Biochemist: The target is an S-adenosyl-L-methionine methyltransferase from Pseudomonadota: MSRLDSAIRRLEAQRACLDVACTAVAAVPGVILEAGLGNGRTYDHLRSRLPGREIFVFDRQVDAHPDCIPDAAHLFLGDLFDRLPDAIARLGRTAALIHSDIGTGEPGRNACVAAALAPLYARLLVPGGVLASDQAMPAATWTALPLPAGVPTGRYFLYRAGD

The starting design is a 93-residue minibinder: HSDEMIREFMDNMIEVGEHLLDSASLESVFEFAMEFFEDEEEREAFREVREEILEEGDDDDDDTEEFIEALRRLREAVREILRAKEERRRHHQ

A model of the two together, with the target as the first chain:
Amino acid sequence: MSRLDSAIRRLEAQRACLDVACTAVAAVPGVILEAGLGNGRTYDHLRSRLPGREIFVFDRQVDAHPDCIPDAAHLFLGDLFDRLPDAIARLGRTAALIHSDIGTGEPGRNACVAAALAPLYARLLVPGGVLASDQAMPAATWTALPLPAGVPTGRYFLYRAGD
Amino acid sequence: HSDEMIREFMDNMIEVGEHLLDSASLESVFEFAMEFFEDEEEREAFREVREEILEEGDDDDDDTEEFIEALRRLREAVREILRAKEERRRHHQ
Repeated sequence: MSRLDSAIRRLEAQRACLDVACTAVAAVPGVILEAGLGNGRTYDHLRSRLPGREIFVFDRQVDAHPDCIPDAAHLFLGDLFDRLPDAIARLGRTAALIHSDIGTGEPGRNACVAAALAPLYARLLVPGGVLASDQAMPAATWTALPLPAGVPTGRYFLYRAGD
Repeated sequence: HSDEMIREFMDNMIEVGEHLLDSASLESVFEFAMEFFEDEEEREAFREVREEILEEGDDDDDDTEEFIEALRRLREAVREILRAKEERRRHHQ
């Protein structure tokens, strides 16, 4: 499998999981939070699938295409561990969907970051809200959702928040 | 807010660590947790705890029970470091 084939497979899995998440929260009121803007690909996808939903973005820097940059009122620029508490204070429990795209080439650190982020995300998700994550984030109050066909176990993770 | 975050991190890591064992190691937990301490005194105290726990580890590092017990010991050490920090703050007021 080429590096190009691997990249396509990852993007296909990400899109498929985001599509499931968007369908799952179609009737759930609330905002969308995206941790990790990157080049803006998933931000653009989310606004196309849930038009009219308010989307807040978290990133340390803005490197996305100009068309995929939210306005300043919807950017939490800085360290995620500083900005998520700011979002909790400002927004409270209002997120219908959180997309968390935090992974690096360091799996051990990624797991620690995920374990530290899970409690913060739990304070933002509404009951019935969905977390879509590139990292495992098991929590006692979250139920893992089935992955769509063609997405291998461990490639992406979907959770629904309980009451 | 850093103090509260490391407490919550340690609690959650213990609660769900068996599900993350394939990705996280005790060393990666120490490296990440170090990022939450702002004070050099706290970092030095944490390094001493790190050395003690790592030196006491045995050859079966992938044993889930040993990993979780090491995390519990680390959490208690974090709590003691934070308690000492709070005591110093109160004495300077």

Where do they meet?

Structural biologist: The binder's first two helices lie against a largely nonpolar, helical patch of the target that includes F81, C112, A115 and A116. Target R109 and R123 add positive charge, and a target loop contributes P138. All structures and binding outcomes here are computed, with no measurements behind them. Each variant is compared with the best design so far, the parent sequence.

Biochemist: Binder H19, in helix 1, rests on target P138. I'm deciding whether to order H19F. Does it bind better or worse?

Structural biologist: Worse; predicted binding drops, so H19 stays. The phenylalanine meets target A136 instead, and binder L20 picks up target A111. These contacts may not make up for leaving the proline.

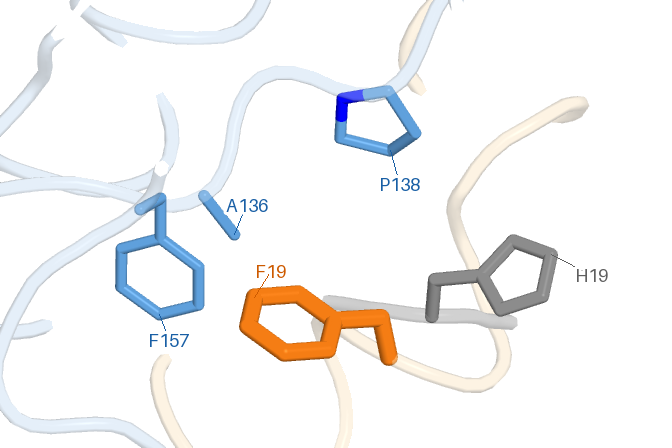
H19F, with the old side chain gray, the new one orange, and target A136, P138 and F157 blue. Dashes in these pictures mark polar contacts in a single prediction; some don't hold up in repeat predictions, and the text doesn't count them.

Biochemist: Binder E8 and E35 form salt bridges with target R123 and R109, respectively. Does E8A with E35H strengthen or weaken the complex?

Structural biologist: It weakens the modelled complex greatly, leaving no reliable placement for the binder. Removing both acidic partners of the arginines is the likely cause, though their shares can't be separated.

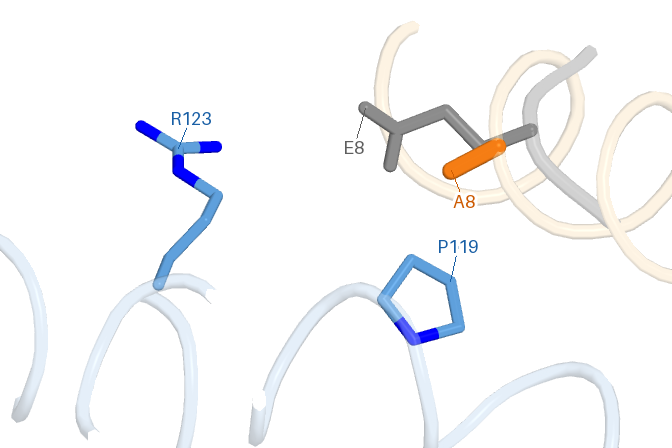
E8A beside target P119 and R123.

Biochemist: Binder V16, in helix 1, also touches target P138. How would binding shift with V16E?

Structural biologist: It is predicted to strengthen, and V16E enters the parent sequence. The glutamate still lies against target P138, while binder H1 gains contact with target P85. A longer, flexible side chain may fit the proline better, but the contacts offer no clear explanation.

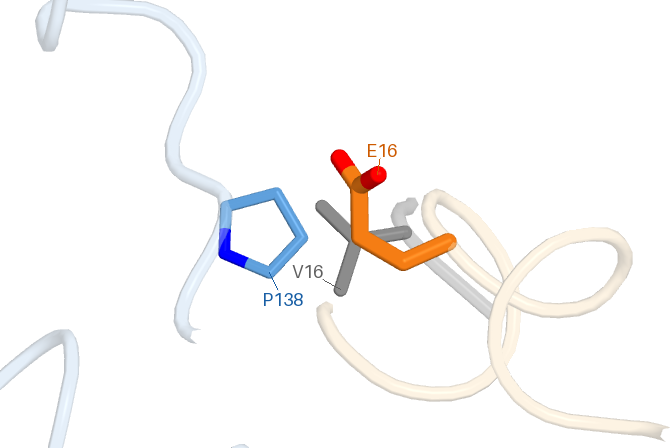
V16E beside target P138.

Biochemist: Binder E15 has no consistent target partner, and loop residue A24 grazes target G108 and A111. Is E15N with A24I favourable or unfavourable?

Structural biologist: Strongly unfavourable in the prediction, so neither is kept. I24 settles against target A111 and C112, but binder M13 loses target A115, binder F32 loses target R109, and binder S23 loses its backbone hydrogen bond to target G108. The bulkier isoleucine may displace its neighbours, although E15N could also contribute.

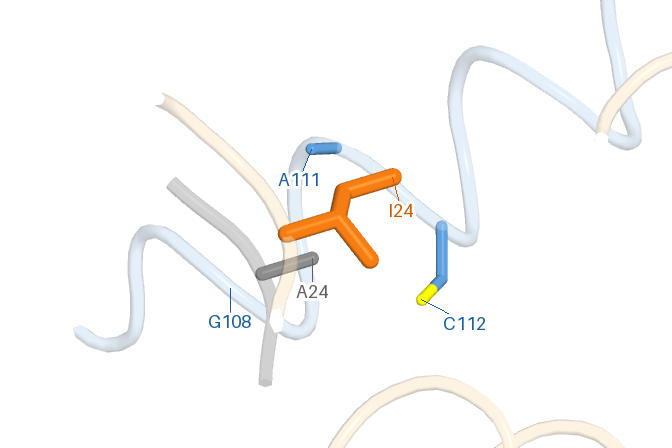
A24I with target G108, A111 and C112.

Biochemist: Binder N12 hydrogen-bonds to the backbone of target A115, and binder L20 brushes target A111. Is N12Q with L20F a downgrade from the parent sequence?

Structural biologist: Yes, a large predicted downgrade, with no dependable bound arrangement. Glutamine's extra carbon could misplace the amide, or the phenylalanine could crowd the loop.

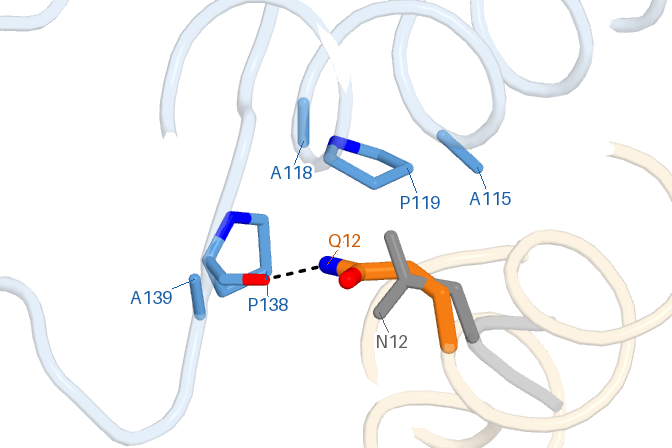
N12Q with target A115, A118, P119, P138 and A139.

Biochemist: Binder S2, early in helix 1, makes no lasting target contact. How does binding shift, if at all, with S2L?

Structural biologist: Predicted binding shifts downward, so the serine stays. Leucine finds no steady partner either, and the contacts don't explain the drop.

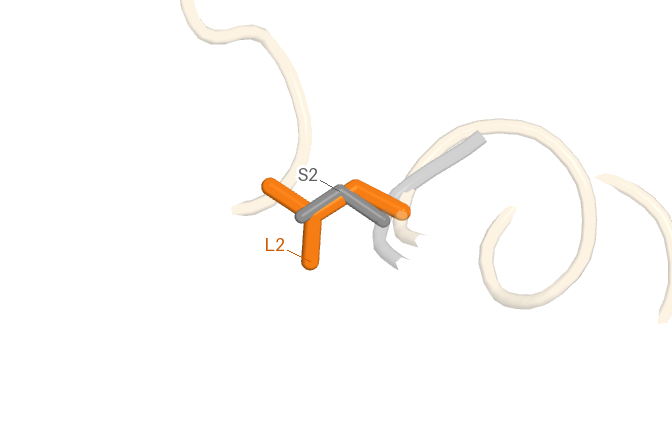
S2L, with no target residue near enough to draw.

Biochemist: Binder S23 shares a backbone hydrogen bond with target G108, and E35 pairs with target R109. Does a variant with S23V and E35Q bind better or worse?

Structural biologist: Far worse by prediction, and its position on the target becomes uncertain. Glutamine lacks the charge for the salt bridge, and branched valine may strain the loop. Either could be responsible.

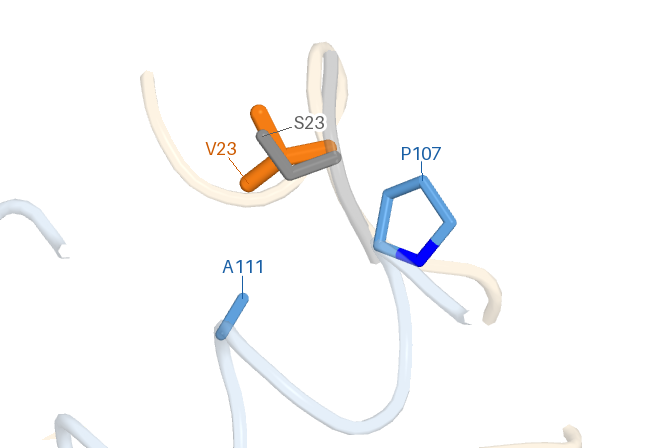
S23V laid onto the parent's pose, with target P107 and A111.

Biochemist: Binder E8 lies against target P119 while pairing with target R123, and binder loop residue D62 has no regular contact. Does E8D with D62L strengthen or weaken the complex?

Structural biologist: It weakens the computed complex sharply, and no trustworthy pose emerges. Aspartate keeps the charge but may be too short for the arginine. D62L might separately disturb the binder by putting a greasy side chain in an acidic loop.

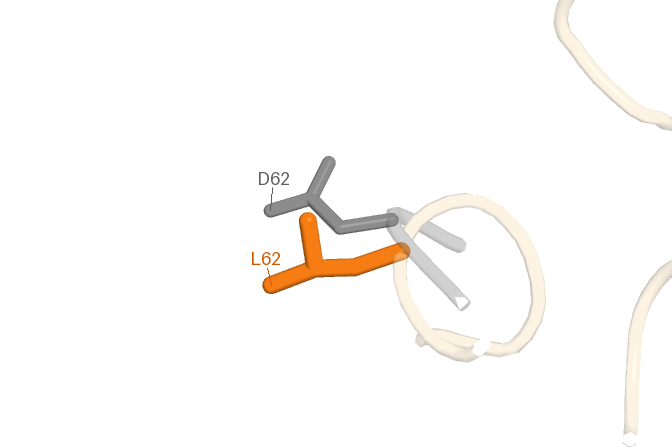
D62L laid onto the parent's pose, with no target residue near enough to draw.

Biochemist: Binder V29, in helix 2, only skims target C112. How would binding shift with V29F plus E8I, which replaces that same partner of target R123?

Structural biologist: It is expected to weaken greatly, with no convincing docked arrangement. Isoleucine can't form the salt bridge, and phenylalanine may be too large for its spot. All three replacements of E8 so far have a companion, so its importance remains an inference.

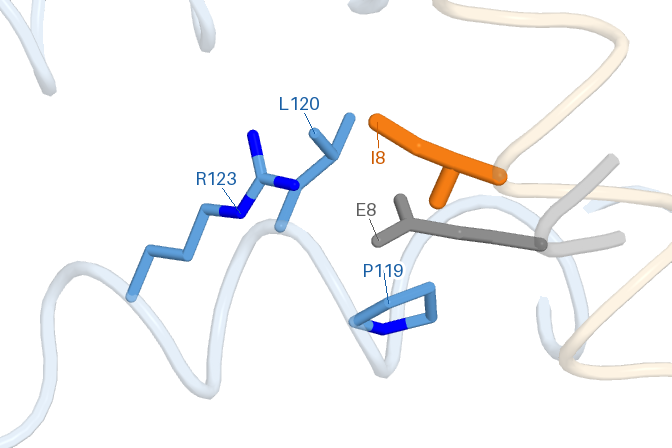
E8I with target P119, L120 and R123.

Biochemist: Binder F9, in helix 1, sits on target C112, A115 and A116. Is F9K favourable or unfavourable?

Structural biologist: Highly unfavourable as modelled; the binder can't be placed with confidence. Lysine probably costs the ring's packing and brings a charge onto a nonpolar surface that can't compensate for lost water.

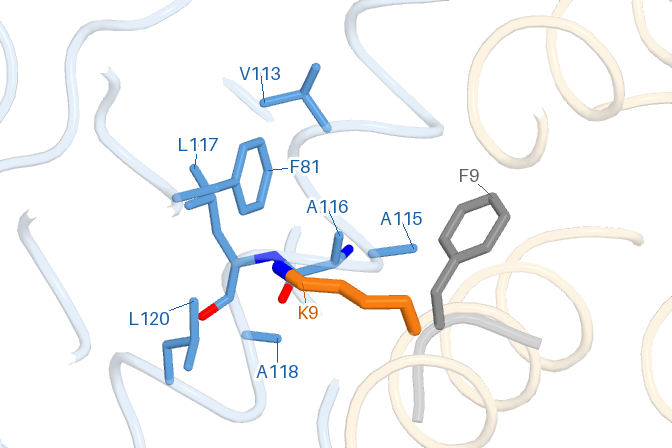
F9K laid onto the parent's pose, with target residues including F81, A115, A116 and L120.

Biochemist: Binder E35, in helix 2, still pairs with target R109. Should E35R alone count as a downgrade?

Structural biologist: Yes, a predicted downgrade. The arginine forms a salt bridge with target D79 and touches target F81, but it also sits near target R60 and R109. Repulsion and the lost original pairing probably outweigh those gains, and E35 stays.

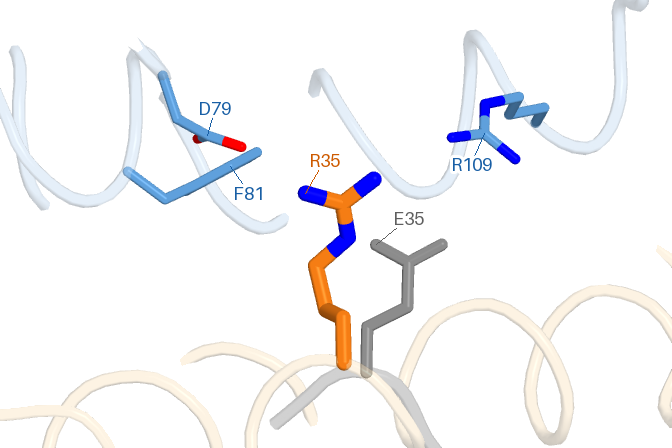
E35R with target D79, F81 and R109.

Biochemist: Binder E16 contacts target P138, and S28, in helix 2, contacts target G108. How does binding shift, if at all, with E16M and S28D?

Structural biologist: Computed binding shifts upward, and both join the parent sequence. M16 spans target A136 and P138, while D28 stays on target G108. Binder N12 adds packing against target A115 and P138, binder M13 reaches target C112, and binder H1 leaves target P85. Methionine's long, flexible, nonpolar chain plausibly suits the target loop, but neither replacement can take sole credit.

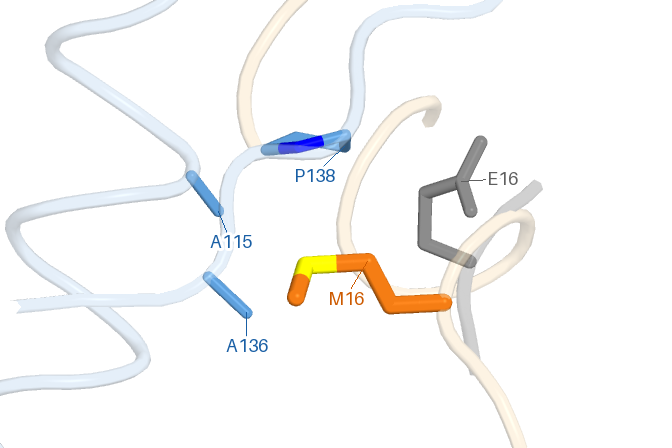
E16M with target A115, A136 and P138.

Biochemist: In helix 2, binder V29 and F36 lightly touch target C112 and A116, respectively. Would V29E with F36I bind better or worse?

Structural biologist: Much worse; predicted binding falls and no credible pose remains. Glutamate may put charge too near the nonpolar patch, while losing the ring could loosen the binder's own packing.

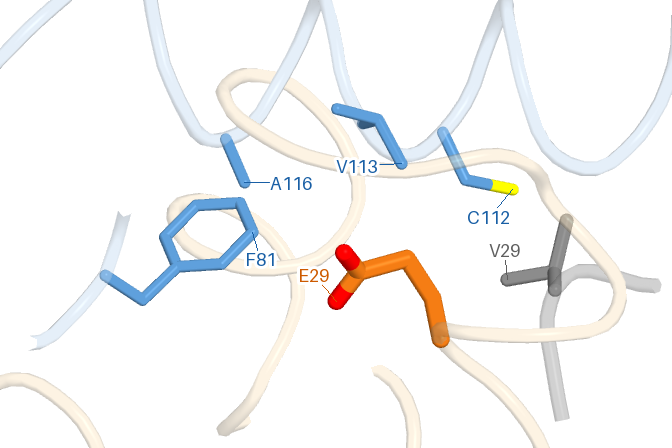
V29E laid onto the parent's pose, with target F81, C112, V113 and A116.

Biochemist: Binder N12 now nestles against target A115 and P138, keeping its hydrogen bond to the A115 backbone. Does N12D strengthen or weaken the complex?

Structural biologist: It weakens the predicted complex severely. Aspartate retains both packing contacts but loses the hydrogen bond. Asparagine probably donates to a backbone carbonyl, which a negatively charged aspartate can't do. The earlier glutamine has a donor, but perhaps at an unsuitable distance.

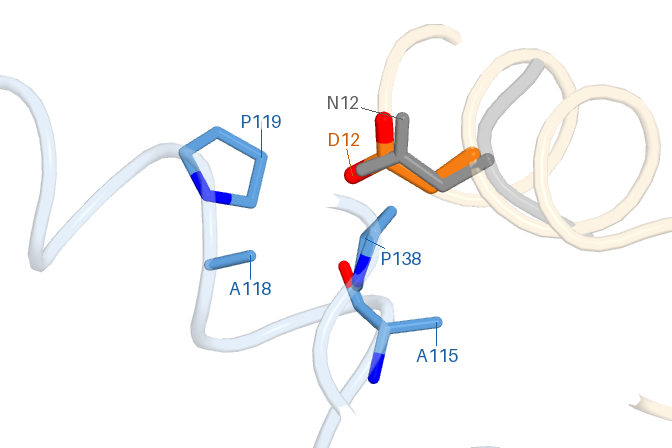
N12D with target A115, A118, P119 and P138.

Biochemist: Binder E15, in helix 1, now touches target A140. How would binding shift with E15F?

Structural biologist: It is expected to strengthen, and E15F is carried forward. The ring covers target P138, A139 and A140, likely suiting that nonpolar loop better than a carboxylate does. Binder M16 trades target A136 for A115. Binder S23 loses its hydrogen bond to target G108, so that bond seems dispensable.

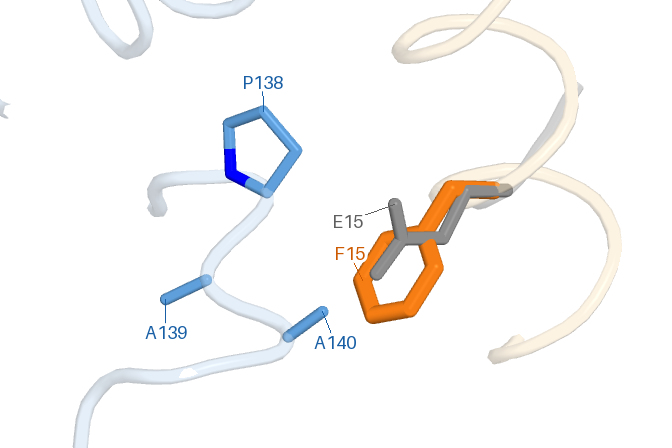
E15F with target P138, A139 and A140.

Biochemist: Which design comes out best overall?

Structural biologist: The one carrying E15F, V16M and S28D relative to the start. It has a confidently modelled interface and far better predicted binding than the starting design. Its sequence is: HSDEMIREFMDNMIFMGEHLLDSASLEDVFEFAMEFFEDEEEREAFREVREEILEEGDDDDDDTEEFIEALRRLREAVREILRAKEERRRHHQ

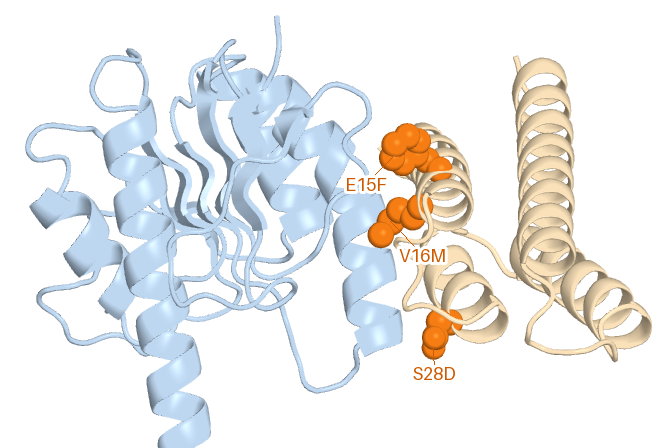
The final complex, with the target pale blue, the binder pale orange, and side chains that differ from the start as orange spheres.

Biochemist: So what does this target want from a binder?

Structural biologist: The predictions favour a nonpolar centre, with binder M5, F9, M13 and F32 covering the patch around target F81, C112, A115 and A116. Beside it they favour asparagine at binder position 12 for the backbone hydrogen bond, and an aromatic ring at 15 and a long, flexible side chain at 16 against the target's P138 loop. Glutamates at binder positions 8 and 35 match target R123 and R109. Binder D28 is compatible, though its own contribution is unknown.

They argue against charge at binder positions 9 and 12, a positive residue at 35, phenylalanine at 19 and leucine at 2. Extra bulk at 20, 23, 24 or 29 also looks risky, but that evidence comes only from paired replacements.